# Designing a minibinder against a DUF386 domain-containing protein

The target is a DUF386 domain-containing protein from Eubacteriales.

Target sequence: MEGEVFMITDYADKLHLYGDLQEYADMVLAFIEKQKKENLPAGRYDLENGVFASVQSYTTRPLEGSQMESHKKYCDLQYLIEGKEKIYWASLRNLTVENDMTPESDSILYVAGPWQGYTVLEPGMFGFYAPDDGHMPGVAADEPAPAKKIVFKIPVK

Starting binder: RTLAELREIDRRAQELAKEYRARGIKVSVLVIITGGPDGVIFKVYDADPEIRRRVYDELREIYDAI

In silico complex, binder last:
Amino acid sequence: MEGEVFMITDYADKLHLYGDLQEYADMVLAFIEKQKKENLPAGRYDLENGVFASVQSYTTRPLEGSQMESHKKYCDLQYLIEGKEKIYWASLRNLTVENDMTPESDSILYVAGPWQGYTVLEPGMFGFYAPDDGHMPGVAADEPAPAKKIVFKIPVK
Amino acid sequence: RTLAELREIDRRAQELAKEYRARGIKVSVLVIITGGPDGVIFKVYDADPEIRRRVYDELREIYDAI
């Protein structure tokens, strides 16, 4: 398991199909339903087992500046509620650390460089990023536009 | 901060990034509305760390002015 690339992207109703995500699938889907029904305000929501959800909104950005990030304490499961967003990806083995802000902040920034792939998230889709997954979110699929998502933070075991 | 104030911060932040781009500096920003202590997180994207720092500082000034 260790050393494998954990980046996963699909529609959230398929969460149970991915072994690394099965134990969180019910919790994640339940929160997605709660947010859909209640239109929860932006903020942090603590779930079980150290998992929390961050409900976020923003204006997507043009693809200007190419700088990946990663996290050590948490994996990201980024679920799109509204809008459309590109999230770029690269394996950390192909990145050079520029600024390691851990442990004060759970974020490492990488020297600008090439990406190895991207996904286009539409409402109902997720992207999952483990600590070895460099990612660059928030990019407009077309023109900059409003987006809303839930970022689930899942503690690294 | 109120949601209206955070959206105004976002508008001004996007204007700032556009001004930089009009001068040929390929920078972009996210203003993530998220309800923490400041209500917002700023992210600045550019290859040059000095540009990122400068733009970030200007975003903080926008935040403080509202």

All structures and binding changes here are computed predictions, not laboratory measurements.

## The binder's strands

What does L30F/K43E do to the modelled strength of the complex?

Prediction: It weakens it greatly relative to the starting binder, our reference until something beats it. In strand 1, L30 rests against target R61 and G138; in strand 2, K43 forms a salt bridge with target E69. The variant cannot be placed reliably. Phenylalanine may crowd its site, and glutamate may repel E69, but the two effects cannot be separated.

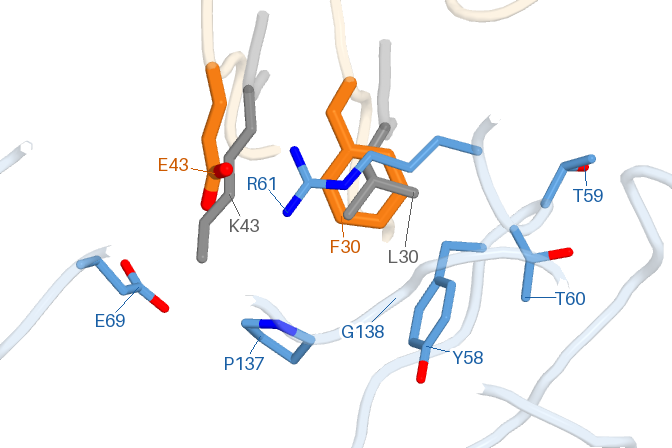
L30F/K43E near target R61, E69 and G138, with old side chains gray, new ones orange and target residues blue. Throughout, dashed lines are the polar contacts of just the one model drawn; only those that persist from model to model count as bonds in the text.

Would V31N be expected to hurt the binder's grip on the target?

Prediction: Yes, severely. V31 only grazes target S57 and Y58, yet the asparagine variant finds no dependable position. Strand side chains alternate sides, so V31 probably faces the binder's own core, where a polar residue could unsettle the fold.

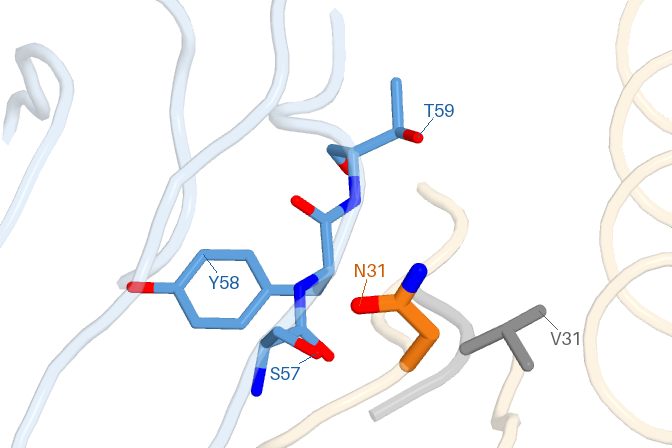
V31N laid onto the reference pose, with target S57, Y58 and T59.

Is S28V predicted to be the better binder?

Prediction: No, it is far worse. S28, in strand 1, hydrogen-bonds to target R61 and the backbone of E64, while nestling against both and P62. With valine the binding geometry becomes uncertain, plausibly because the side chain has no hydroxyl to offer this polar site.

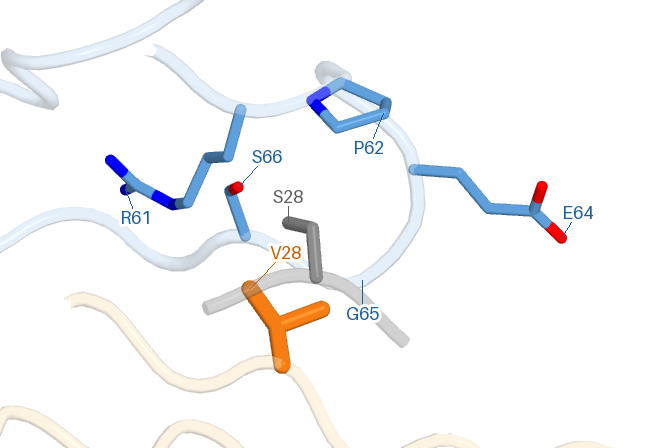
S28V with target R61, P62 and E64.

Does I32V/I33T reduce the binder's predicted affinity?

Prediction: Yes, it seems to fall sharply. Binder I32 lies against target Q56 and Y58, and I33 pairs backbone to backbone with target S57. No trustworthy complex emerges. Valine offers less surface and threonine adds polarity, so either could loosen this strand pairing.

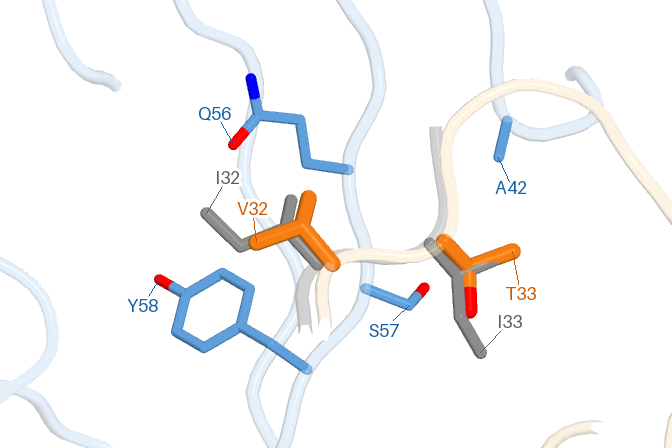
I32V/I33T with target A42, Q56, S57 and Y58.

## The helices and strand 2

True or false: would D10E/Y45E cost the binder some of its predicted binding?

Prediction: True, much is lost. In helix 1, E10 keeps the hydrogen bond D10 makes to target T59 and adds one to its backbone. In strand 2, Y45 covers target R61, G65 and M136; E45 instead forms a salt bridge with R61 and contacts S66 and Q67. Binder S28 also loses its packing against target R61 and P62. The new polar links apparently cannot replace the ring's broad surface, though neither substitution is tested alone.

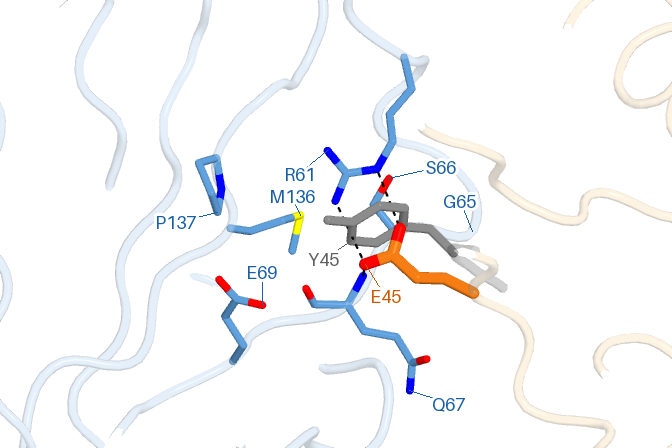
Y45E with target R61, G65, S66, Q67 and M136.

Is modelled binding gained or reduced with R52L?

Prediction: Reduced, by a wide margin. From helix 2, R52 lies along target Q67, hydrogen-bonds to it and forms a salt bridge with target E98. Leucine makes no lasting contact, and binder Y45 slips off target G65. The site appears to need arginine's reach and charge.

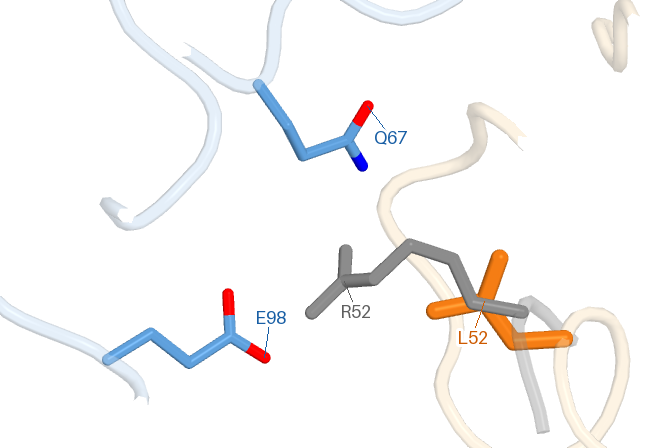
R52L with target Q67 and E98.

## Strand 1 and the loop after strand 2

What does S28K do to the computed strength of the complex?

Prediction: It weakens it drastically. Lysine might seem a partner for target E64, but it replaces serine's close hydrogen bonds, sits beside positive target R61, and yields no settled pose. Together with S28V, this suggests a snug site suited to a small hydroxyl.

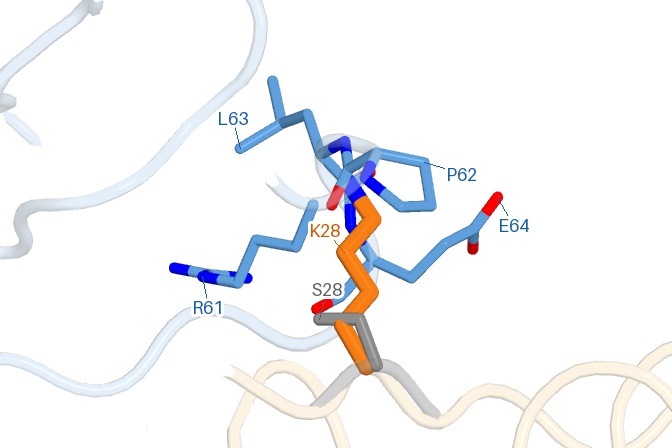
S28K laid onto the reference pose, with target R61, P62, L63 and E64.

Would D46Q be expected to hurt the binder's grip?

Prediction: No, it improves it, and this design becomes the reference. In the loop, D46 brushes target G65 and Q67, and Q46 just as lightly brushes G65 and S66. The new bonds appear at binder S28, which reaches the backbone of target P62 and pairs backbones with E64. Removing the charge may help the neighbouring strands settle.

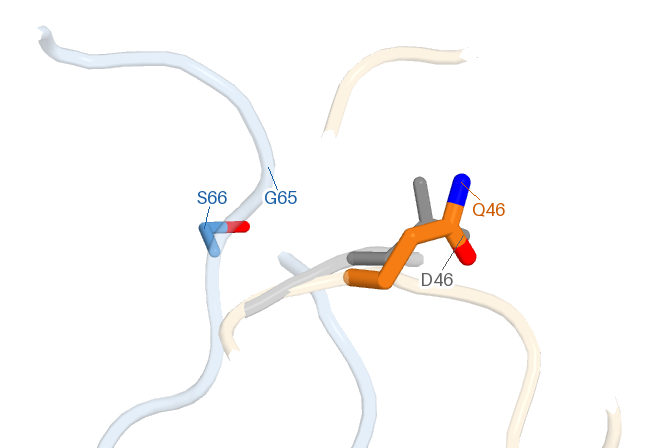
D46Q with target G65 and S66.

Is V31W predicted to be the better binder?

Prediction: No, it is much worse, with no credible placement on the target. Valine's faint contact with target S57 and Y58 hardly explains that. Since both polar asparagine and bulky tryptophan fare badly, position 31 probably needs a compact hydrophobic residue to support strand 1.

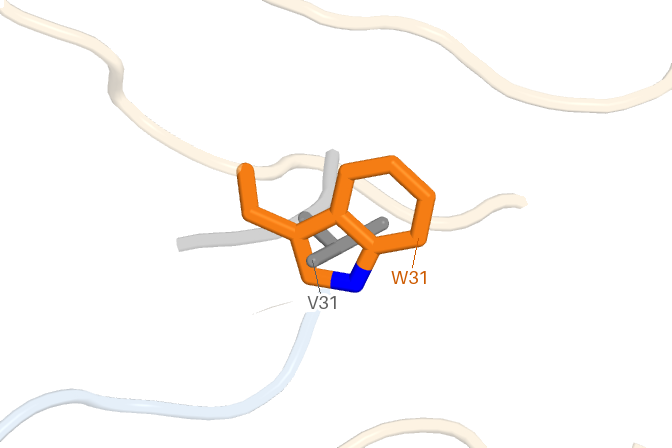
V31W, with no target residue close enough to be drawn.

Does Q46S/A47D reduce the binder's predicted affinity?

Prediction: No, it seems to increase, and both substitutions enter the reference. Binder S46, like Q46, only skims target G65 and S66. Where A47 hardly meets the target, D47 hydrogen-bonds to the backbone of target S66 and rests on A112. That extra foothold is a plausible cause, but serine may contribute too.

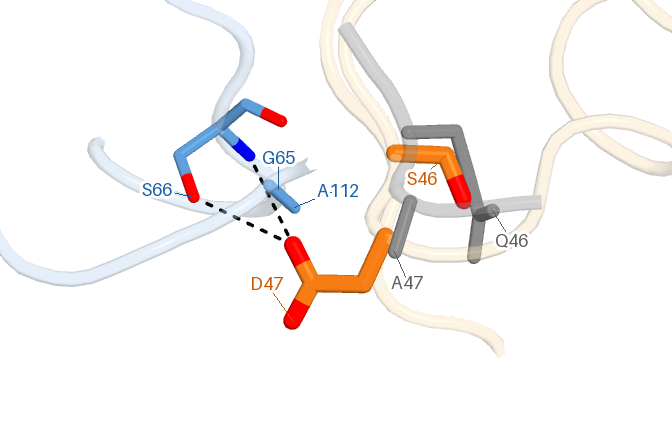
Q46S/A47D with target G65, S66 and A112.

## Helix 1 and the loops

True or false: would Q14G/L30I cost the binder some predicted binding?

Prediction: True, binding is lost. Glycine removes the light touch of Q14 on target T59 and may destabilize helix 1. Binder I30 keeps leucine's partners and adds target Y58. Contacts then shift around target R61: binder D10 leaves T59 to form a salt bridge with it, while S28 loses its hold on it. The exchange looks unfavorable, whichever substitution drives it.

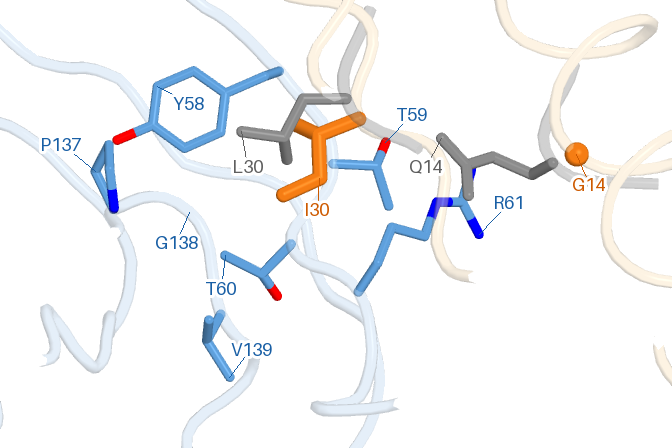
Q14G/L30I with target Y58, T59, R61 and G138.

Is modelled binding gained or reduced with I9V/Q14H/K26R/D47Y?

Prediction: Gained, and all four carry into the new reference. Position 9 stays clear of the target. H14 goes beyond glutamine's light touch, hydrogen-bonding to the backbone of target T59 and lying against T59 and R61. In the loop before strand 1, R26 forms a salt bridge with target E64, which K26 only approaches. Y47 gives up aspartate's hydrogen bond but spreads over target G65, S66 and A112, while binder Y45 and R52 gain contacts with S66. The wider footprint probably helps, though no single substitution can claim the gain.

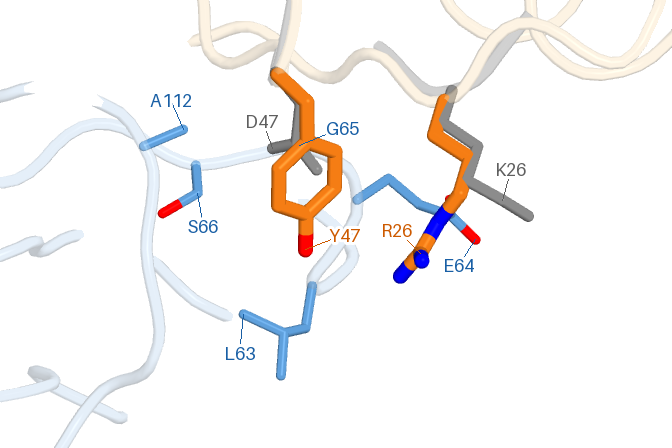
K26R and D47Y with target E64, G65, S66 and A112.

What does R21Y/V44T/S46T/P49K do to the predicted strength of the complex?

Prediction: It weakens it substantially. Binder R21 leans on target E64, which tyrosine scarcely reaches. T44 loses valine's slight contact with target Q67, and positions 46 and 49 remain marginal. Binder S28 also loses its backbone pairing with E64, and Y45 leaves target G65 and S66, suggesting a looser fit along this target loop.

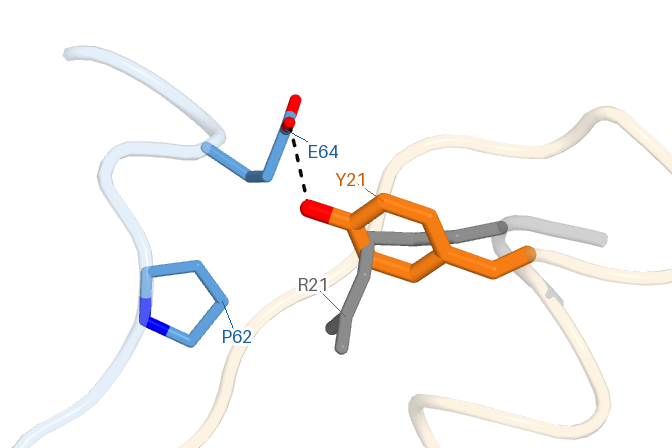
R21Y with target P62 and E64.

Would R21K/S28A be expected to hurt the binder's grip?

Prediction: Yes, badly. K21 keeps the positive charge but loses arginine's contact with target E64. A28 still sits against target R61, P62 and E64, but every hydrogen bond at that position disappears. This fits a need for the serine hydroxyl, although R21K may share the blame.

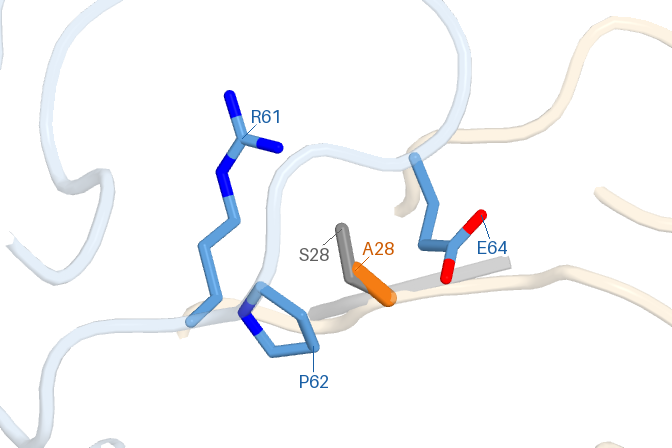
S28A with target R61, P62 and E64.

## The loops and adjoining strands

Is S46L predicted to be the better binder?

Prediction: No, it is far worse. Neither residue does more than graze the target around G65. The losses lie elsewhere: binder S28 loses its backbone pairing with target E64, I32 leaves target Y58, and Y45 leaves target S66. Glutamine is tolerated here, so size alone is an unlikely cause; a hydrophobic side chain may disturb the loop.

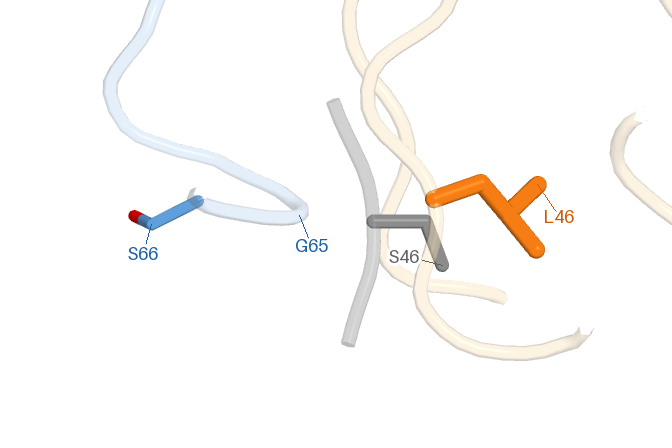
S46L with target G65 and S66.

Does R26I/I33L/K43Q/S46L reduce the binder's predicted affinity?

Prediction: Yes, it seems to drop steeply, and the model cannot dock the variant convincingly. The substitutions remove the charges that pair binder R26 with target E64 and binder K43 with target E69, and alter the residue paired with target S57. S46L is already harmful alone, so this says little about I33L.

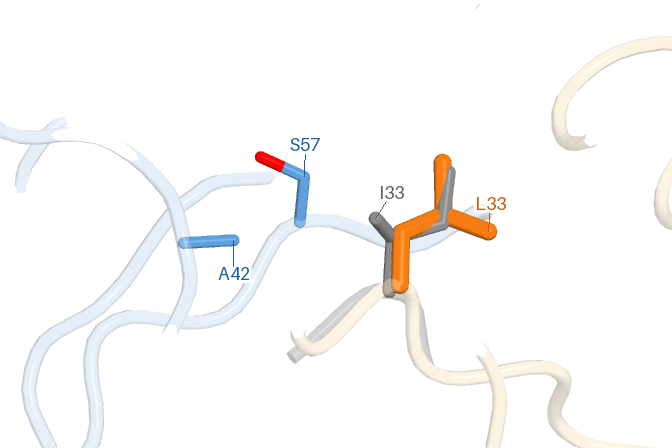
I33L with target A42 and S57.

True or false: would R26E cost the binder some predicted binding?

Prediction: True, binding is lost. The salt bridge to target E64 gives way to two neighbouring negative charges, and binder R52 loses its bond to the backbone of target S66. This single substitution supports a preference for positive over negative charge at position 26.

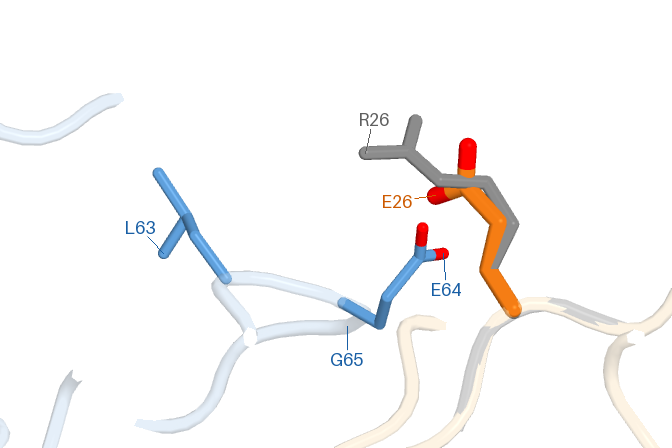
R26E with target L63, E64 and G65.

Is modelled binding gained or reduced with V27I/I32R/S46E/P49I?

Prediction: Reduced, heavily. R32 keeps isoleucine's contact with target Y58 but loses Q56, while binder positions 27, 46 and 49 touch little before or after. Binder T34 loses its bond to target S54, and Y45 leaves target M136. A charged residue may fit poorly at position 32, but the other substitutions cloud the cause.

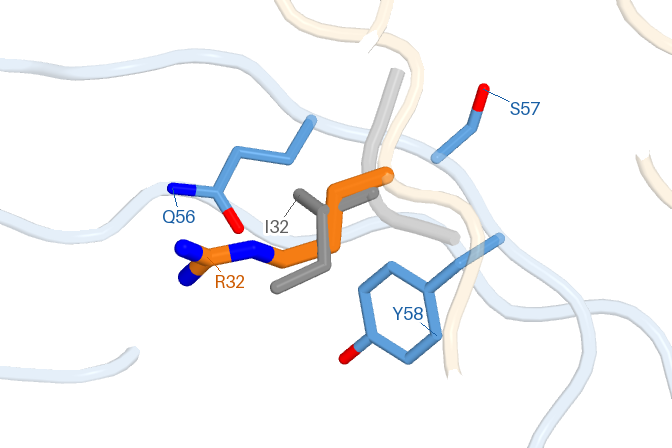
I32R with target Q56, S57 and Y58.

What does D10Y/V31Y/Y45A/Y47L do to the computed strength of the complex?

Prediction: It weakens it greatly, leaving no reliable arrangement. The design replaces the aspartate bonded to target T59, puts bulk at sensitive position 31, and removes both binder rings that cover target G65 and S66. Any of these could matter.

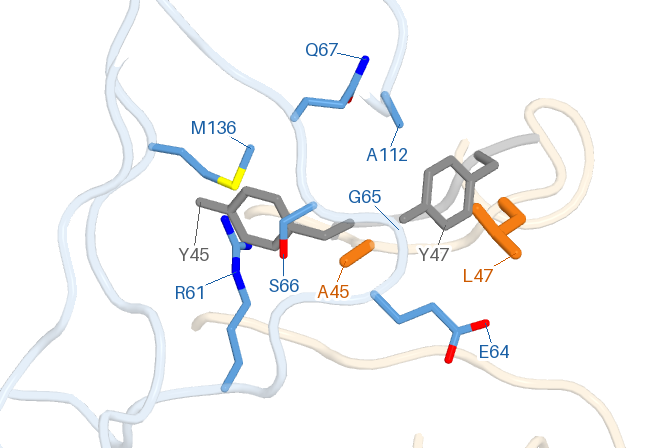
Y45A and Y47L with target R61, G65, S66, Q67, A112 and M136.

## What the target wants from a binder

The best design carries I9V/Q14H/K26R/D46S/A47Y relative to the start. It is predicted to bind far better, with a confidently modelled interface.

Final binder: RTLAELREVDRRAHELAKEYRARGIRVSVLVIITGGPDGVIFKVYSYDPEIRRRVYDELREIYDAI

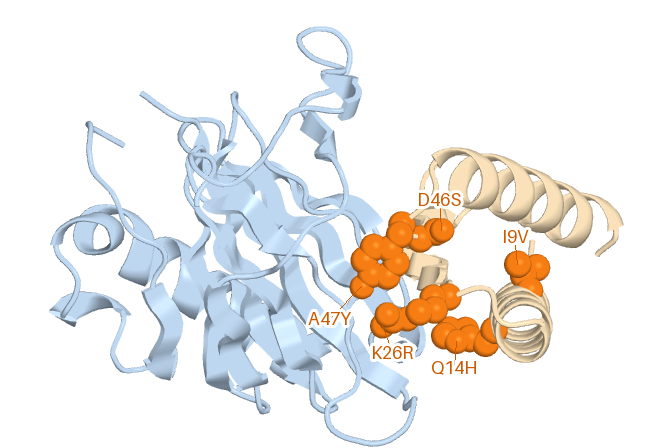
The final complex, with the target pale blue, the binder pale orange and side chains that differ from the start as orange spheres.

The predictions favor a binder strand that pairs with target S57 through I33, with hydrophobic L30 and I32 against the target, compact V31 behind them, and T34 bonded to target S54 and G43. Along the target loop from R61 to Q67, they favor a small hydroxyl at binder position 28 and broad aromatic surfaces at 45 and 47. Binder D10 and H14 supply hydrogen bonds to target T59.

Positive side chains meet the target's glutamates: binder R21 and R26 at E64, K43 at E69, and R52 at E98. Binder position 46 makes little contact, yet does well with serine or glutamine.

The clearest warnings come from single substitutions. The predictions disfavor replacing S28 with valine or lysine, putting a polar or bulky residue at 31, placing leucine at 46 or 52, and setting a negative charge at 26. The other preferences rest on modelled contacts and combined substitutions, and are less certain.